# Side-chain swaps in a nanobody against a bacterial decarboxylase-like protein

The target is a bacterial protein containing a carboxymuconolactone decarboxylase-like domain, and the binder is a nanobody (VHH), numbered sequentially along its chain.

Target sequence: MQPGAPAGDTPPPQPPWLSVIEHRDPQFADSYLAMRERILKDGAIPAKYKLLIGMVTDAIAAHPDGVRTLADNARAAGATEPEVTEAVEVGYLYGGTAALVMGANAFGG

Starting nanobody: QVQLQESGGGLVQAGGSLRLSCAASGNSFTFSLMGWYRQAPGKEREFVAAITDKGTTNYADSVKGRFTISRDNAKNTVYLQMNSLKPEDTAVYYCASLLSQYWGQGTQVTVSS

In silico complex, binder last:
Amino acid sequence: MQPGAPAGDTPPPQPPWLSVIEHRDPQFADSYLAMRERILKDGAIPAKYKLLIGMVTDAIAAHPDGVRTLADNARAAGATEPEVTEAVEVGYLYGGTAALVMGANAFGG
Amino acid sequence: QVQLQESGGGLVQAGGSLRLSCAASGNSFTFSLMGWYRQAPGKEREFVAAITDKGTTNYADSVKGRFTISRDNAKNTVYLQMNSLKPEDTAVYYCASLLSQYWGQGTQVTVSS
Repeated sequence: MQPGAPAGDTPPPQPPWLSVIEHRDPQFADSYLAMRERILKDGAIPAKYKLLIGMVTDAIAAHPDGVRTLADNARAAGATEPEVTEAVEVGYLYGGTAALVMGANAFGG
Repeated sequence: QVQLQESGGGLVQAGGSLRLSCAASGNSFTFSLMGWYRQAPGKEREFVAAITDKGTTNYADSVKGRFTISRDNAKNTVYLQMNSLKPEDTAVYYCASLLSQYWGQGTQVTVSS
């Protein structure tokens, strides 16, 4: 049983775009989430590194919220701060300074 | 509709133990990466522990050796065994499906000295 009044903060919501899609077609959203899980889980590449690949992709695509979320999820899956840092640097090598600026969102700021 | 529901929180004396549960429902697939986070009043949410569907675990340094995350995929449930509790462990504890970005509503843990 959850307390009726959490300590002044609410949990982070599902991404707003996903909520919009889920409202319109919940079965499609479920299929998307199943595919996302299938792609990102441990396999030939550990999940932590797939999450860093996603983080770098979002840095190049200029999605700062995705950079932060994927970096945090990679840490939860066991990625170290040096690993996150090197992934951001790879993003710079292939995406230039713009990707480096976006990649800084992996570090709290 | 996917829901994550935490339970098992409460008031406990320092040095004591609690076991939190997180029951998932509405999902058509097994969640690959489940985690626990906590947030004390006036503080940012912090990572506590995570576990993969194959049982690989990761812990925040502040809880290593005291907390154990586990899961029972048949029951679609994740657990957090919290031993040797300290007043600084006082927080609302949230369960999350990190790859699907679902979050529970939280359960209060209060550790008195």

The starting design meets the target with all three CDR loops and part of its framework. In CDR1, F29 lies against target L33, A34 and E37, while S32 hydrogen bonds to E37. In CDR3, L99 nestles among target E37, L40 and L51, and S100 also bonds to E37. Framework F47 and CDR2 residue A50 cover target A76, and other framework residues meet the proline-rich stretch near the target's N-terminus.

All structures and binding changes here are computed from modelled interfaces, not measured. Each candidate is made from, and compared with, the best design so far, called the parent.

## 1. S28K

Problem: CDR1 residue S28 hydrogen bonds to target D30. What does S28K do?

Solution: It is predicted to bind about as well as the parent, which stays. Lysine could pair with aspartate, but K28 finds no lasting partner. The lost hydrogen bond appears to be worth little.

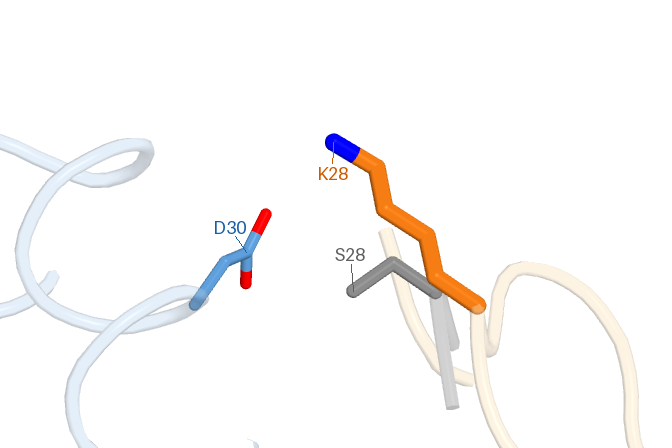
S28K near target D30, with the old side chain gray, the new one orange and target residues blue. In every panel, a dashed line is a polar contact in that particular model; the text counts only contacts that most of the models share.

## 2. F29E/N58Y

Problem: How does F29E in CDR1 fare together with N58Y in CDR2?

Solution: The pair is predicted to bind worse and is dropped. F29 covered target L33, A34 and E37, whereas E29 only grazes E37. Y58 trades a bond to the target's R75 backbone for one to A77, and the nanobody shifts, pulling A50 off target A76. Replacing an aromatic ring with an acid beside another acid is a plausible cost, but neither swap is isolated.

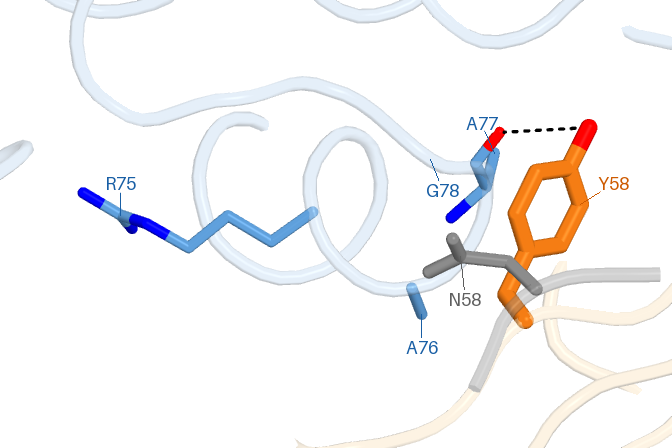
N58Y beside target R75, A76, A77 and G78.

## 3. S100N/Q101V

Problem: What follows from S100N/Q101V in CDR3?

Solution: Predicted binding is essentially unchanged, so the parent stays. N100 keeps a hydrogen bond to target E37 and adds one to the L33 backbone. V101 rests on target P15, as glutamine did. The pose moves, and the extra contacts bring no net gain.

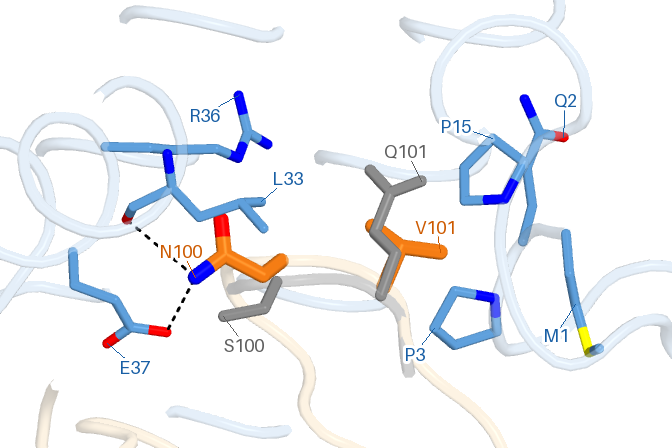
S100N/Q101V with target residues including P15, L33, R36 and E37.

## 4. N58A

Problem: N58 bonds to the backbone of target R75. What happens with N58A alone?

Solution: The candidate is predicted to bind much like the parent and is set aside. Alanine cannot make that side-chain bond and instead touches target A76 in a shifted pose. The bond seems dispensable, perhaps because a little nonpolar packing compensates.

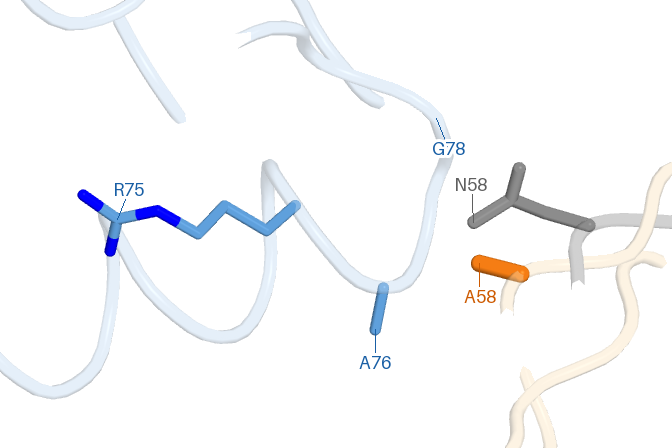
N58A beside target R75, A76 and G78.

## 5. N58D

Problem: How does N58D, a similar shape with a negative charge, compare?

Solution: It is predicted to bind worse, and the parent remains. The bond to target R75 disappears, the pose shifts, and D58 only brushes R75, A76 and G78. Since alanine is tolerated, the lost bond alone is an unlikely cause. More probably, a carboxylate is unwelcome near the backbone carbonyls at this helix end.

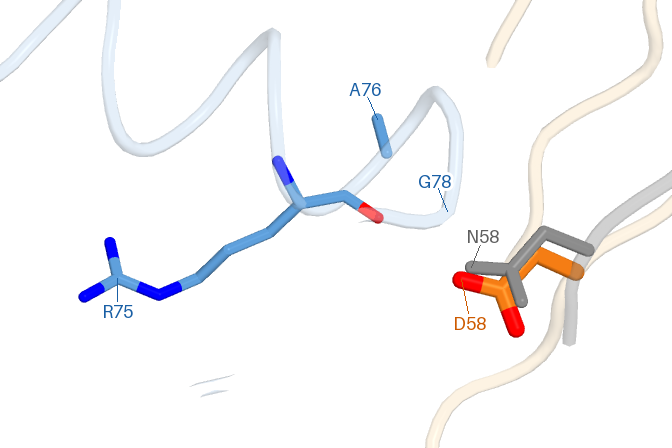
N58D beside target R75, A76 and G78.

## 6. S28A/L99Y

Problem: What comes of S28A in CDR1 with L99Y in CDR3?

Solution: Predicted binding holds level, and neither swap is kept. A28 gives up the bond to target D30. Y99 preserves leucine's packing on target E37, L40 and L51 and adds a hydrogen bond to the L40 backbone. The site evidently has room for this ring, with no overall benefit in this pairing.

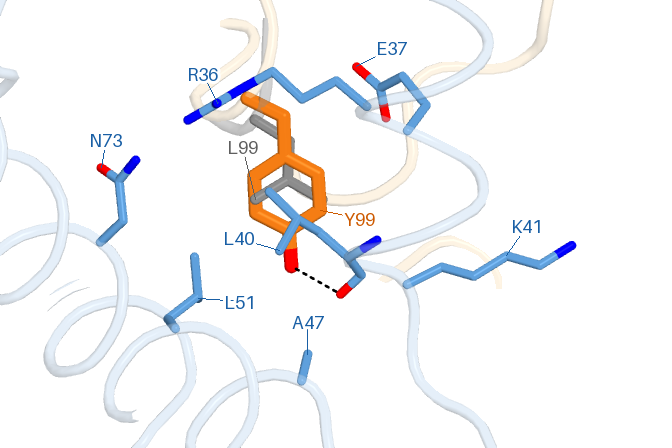
L99Y among target residues including R36, E37, L40 and L51.

## 7. S28D/F31Y

Problem: How does the CDR1 pair S28D/F31Y perform?

Solution: It is predicted to bind about the same, leaving the parent in place. D28 loses touch with target D30, and Y31 skims target E37 as phenylalanine did. F29 also slips off target A34 and E37, and the contacts do not explain why these losses cost so little.

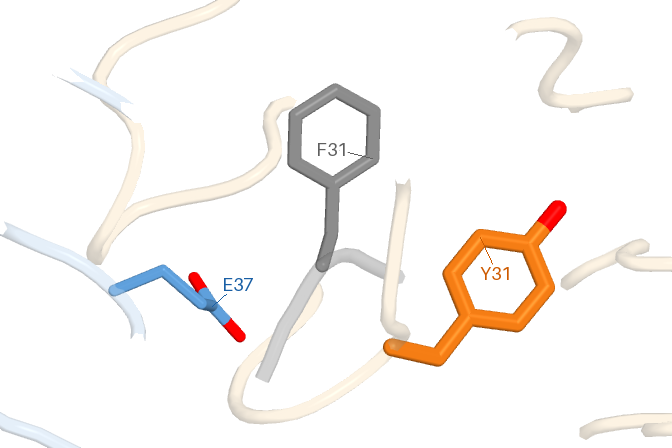
F31Y near target E37.

## 8. L98Y

Problem: CDR3 residue L98 leans on target N73. What is the effect of L98Y?

Solution: No real change in binding is predicted, and the swap is not kept. The pose adjusts and the ring settles on target A76 instead. The hydrogen bond to N73 survives; it comes from the nanobody's backbone, so it needs no particular side chain.

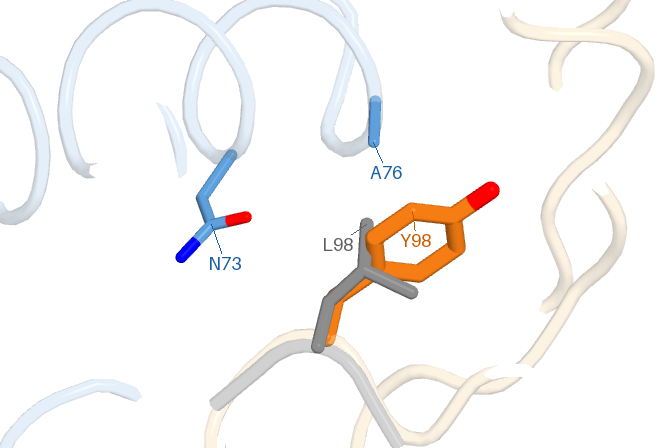
L98Y beside target N73 and A76.

## 9. S97D/L98I

Problem: What does S97D/L98I do in CDR3?

Solution: Predicted binding stays near the parent's, and the parent continues. S97 hardly met target E37, while D97 brings a like charge close to it. I98 still packs on target N73 but loses the backbone bond. Both changes look unfavorable, so the contacts leave this tolerance unexplained.

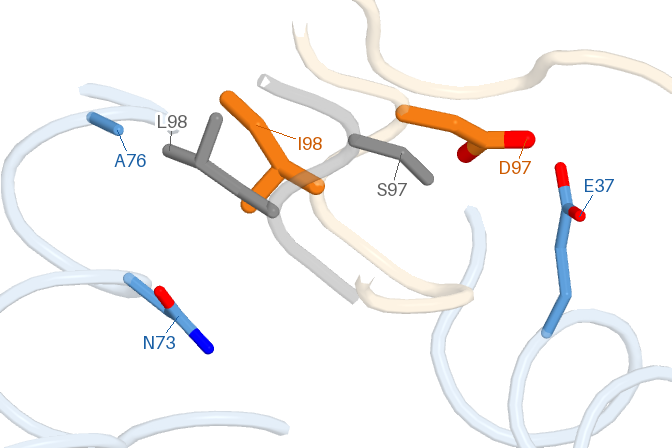
S97D/L98I with target E37, N73 and A76.

## 10. F31K/Q101V

Problem: How does F31K in CDR1 combine with Q101V in CDR3?

Solution: The two are predicted to leave binding much as it is, and are not carried forward. Like F31, K31 only grazes target E37, forming no salt bridge. V101 keeps target P15 and also reaches R36. Opposite charges in the same neighborhood do not necessarily pair.

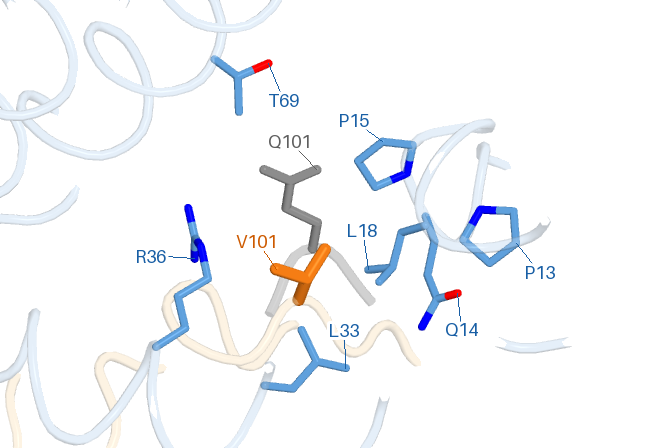
Q101V among target residues including P15, L33 and R36.

## 11. S28T/F31I

Problem: What results from the branched CDR1 side chains of S28T/F31I?

Solution: The candidate is predicted to bind on a par with the parent, which stays. T28 retains a hydroxyl, yet the bond to target D30 fades to a light touch. I31 remains at the fringe of target E37. Both positions appear peripheral in this parent.

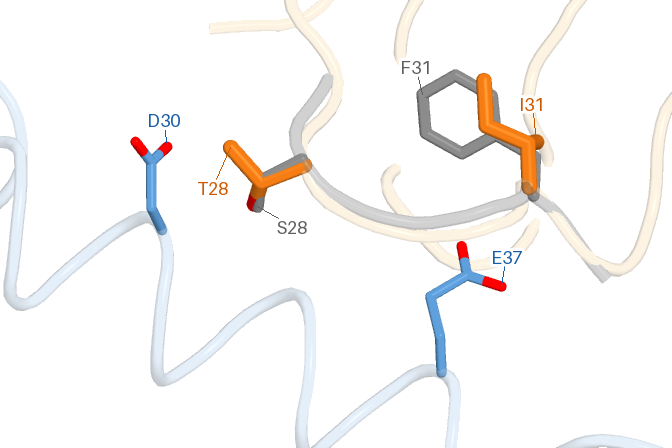
S28T/F31I near target D30 and E37.

## 12. L98Q

Problem: What happens when L98Q puts a polar side chain in CDR3?

Solution: Predicted binding is again similar, and leucine stays. Q98 keeps the backbone bond to target N73 and moves its packing from N73 to A76, as tyrosine did. This position does not seem to require a hydrophobic residue.

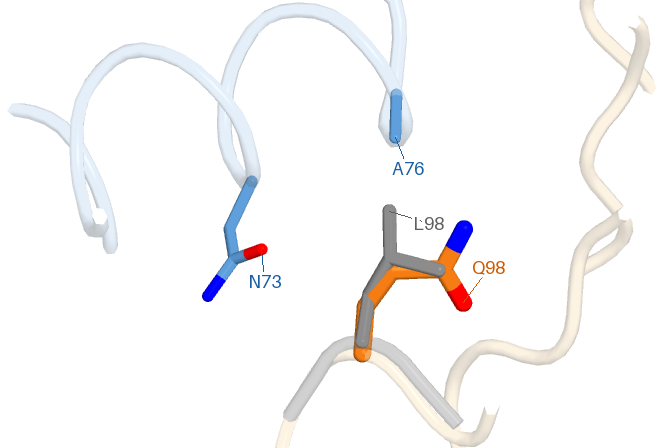
L98Q beside target N73 and A76.

## 13. S28Y/N58K

Problem: How does S28Y in CDR1 fare alongside N58K in CDR2?

Solution: The pair makes little difference to predicted binding and is set aside. Y28 loses the bond to target D30 and finds no stable replacement. Despite a shifted pose, K58 bonds to the target's R75 backbone as asparagine did, consistent with this spot accepting a hydrogen-bond donor.

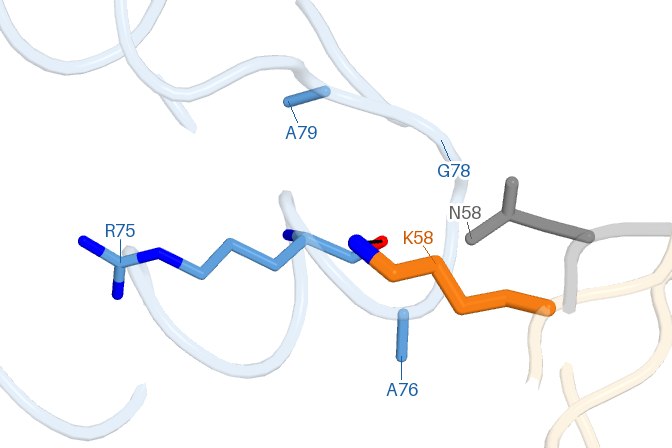
N58K beside target R75, A76, G78 and A79.

## 14. N58L/L99W

Problem: What is the effect of N58L in CDR2 with L99W in CDR3?

Solution: This candidate is predicted to bind far worse and is discarded. The parent's N58 bonds to target R75 and its L99 packs on E37, L40 and L51, but here no reliable pose emerges for comparison. Tryptophan may be too large, or leucine may sit badly against the polar backbone; the two cannot be separated.

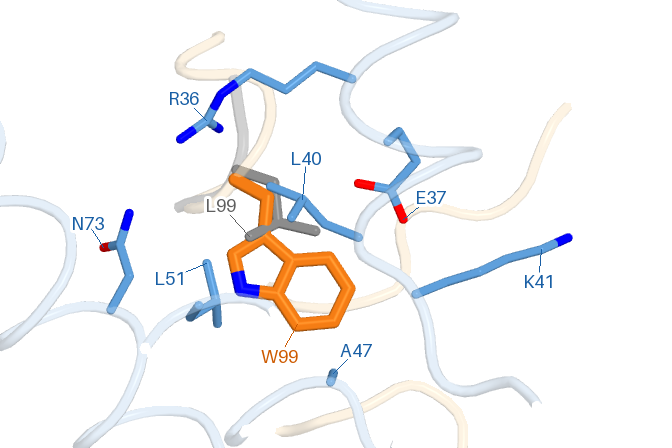
L99W with target residues including R36, E37, L40 and L51.

## 15. L98R/Y102K

Problem: What do the positive charges of L98R/Y102K bring to CDR3?

Solution: Binding is predicted to be roughly unchanged, so the parent stands. R98 adds a hydrogen bond to target N73. K102 gives up tyrosine's packing on target L33 but bonds to Q14 and forms a salt bridge with E22. These polar gains may only repay the lost packing and the cost of shedding water.

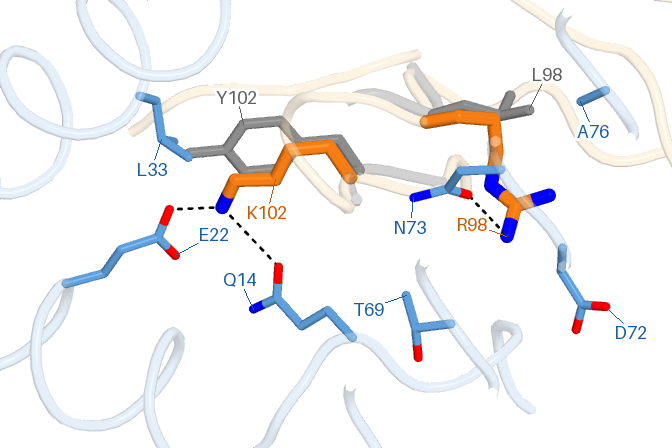
L98R/Y102K with target residues including Q14, E22, L33 and N73.

## 16. S32A/N58T

Problem: How does S32A in CDR1 work with N58T in CDR2?

Solution: The pair is predicted to bind better and becomes the parent. A32 loses serine's side-chain bond to target E37 but keeps the backbone bond and the packing on K41. T58 leaves target R75, bonds to the A76 and G78 backbones, and packs on A76. In the shifted pose, nanobody L33 gains target N73 and A76, and T52 bonds to target D42. Threonine's hydroxyl and methyl may suit this helix end, though neither swap is tested alone.

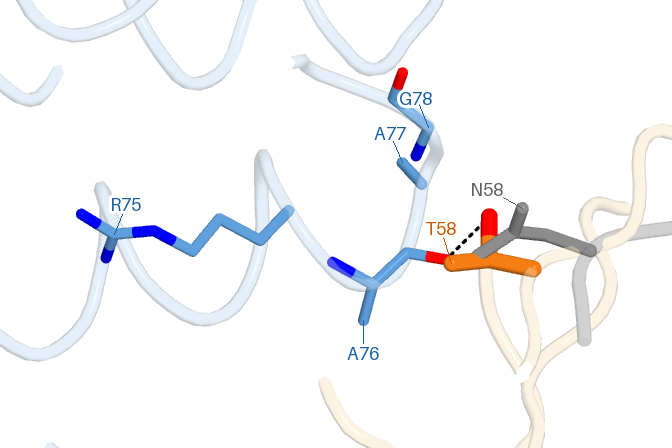
N58T beside target R75, A76, A77 and G78.

## 17. D53S

Problem: In the new parent, CDR2 residue D53 sits beside target D42. What does D53S do?

Solution: It is predicted to bind better and is carried forward. D53 bonded to the D42 backbone but held two negative charges close together. S53 keeps that bond and adds one to the D42 side chain. Nanobody K54 also gains a backbone bond to D42, although T58 loses its bond to target G78. Exchanging repulsion for a hydrogen bond probably explains the gain.

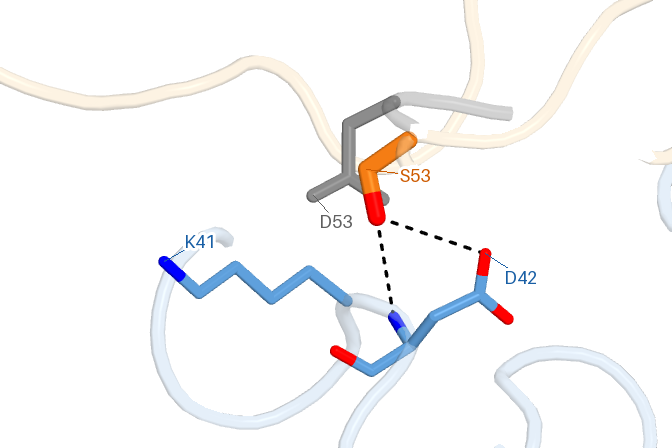
D53S beside target K41 and D42.

## 18. F29Y/L99I

Problem: What follows from F29Y in CDR1 with L99I in CDR3?

Solution: Better binding is predicted, and both swaps are kept. Y29 covers target A34 and E37, as F29 did. I99 keeps target L40 and L51, trading N73 and a backbone bond to R36 for packing on R36 and E37. Nanobody F31 now rests on E37 too. A snugger fit along this helix is plausible, but the credit cannot be divided.

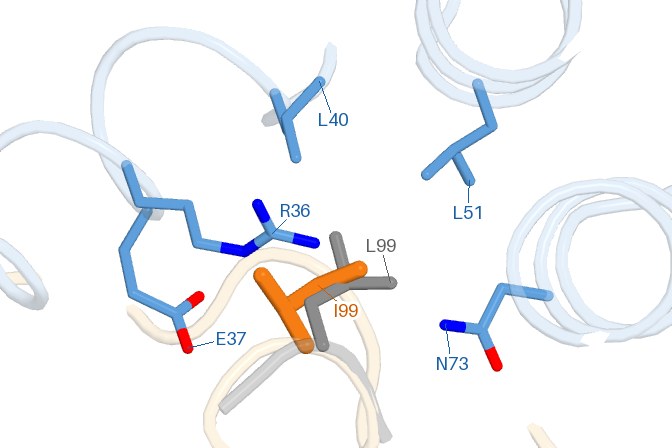
L99I among target R36, E37, L40, L51 and N73.

## What the target wants

The best design carries F29Y/S32A/D53S/N58T/L99I. It has a confidently modelled interface and is predicted to bind far better than the start.

Final nanobody: QVQLQESGGGLVQAGGSLRLSCAASGNSYTFALMGWYRQAPGKEREFVAAITSKGTTTYADSVKGRFTISRDNAKNTVYLQMNSLKPEDTAVYYCASLISQYWGQGTQVTVSS

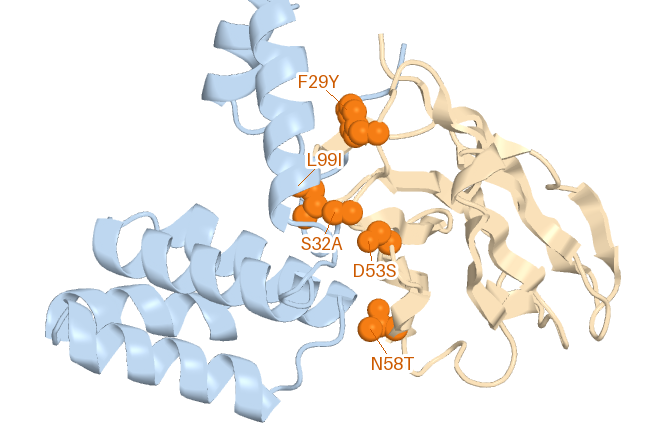
The final complex, with the target pale blue, the nanobody pale orange and side chains that differ from the start as orange spheres.

The predictions favor a binder that holds three areas. Around target E37, they favor an aromatic ring at nanobody position 29, a small residue at 32, hydrogen bonds from S97 and S100, and a medium-sized hydrophobic side chain at 99 reaching target L40 and L51. At target D42, they favor neutral hydroxyls such as T52 and S53. At target A76 and A77, they favor nonpolar cover from nanobody L33, F47 and A50, with a compact threonine at 58 bonding to the backbone.

Positions 28, 31, 98 and 101 accept varied side chains in the starting design with little predicted effect, and extra polar contacts do not reliably help. The clearest thing to avoid is aspartate at 53 or 58. The predictions also disfavor F29E/N58Y and especially N58L/L99W, although those warnings apply to the pairs and not to any single swap.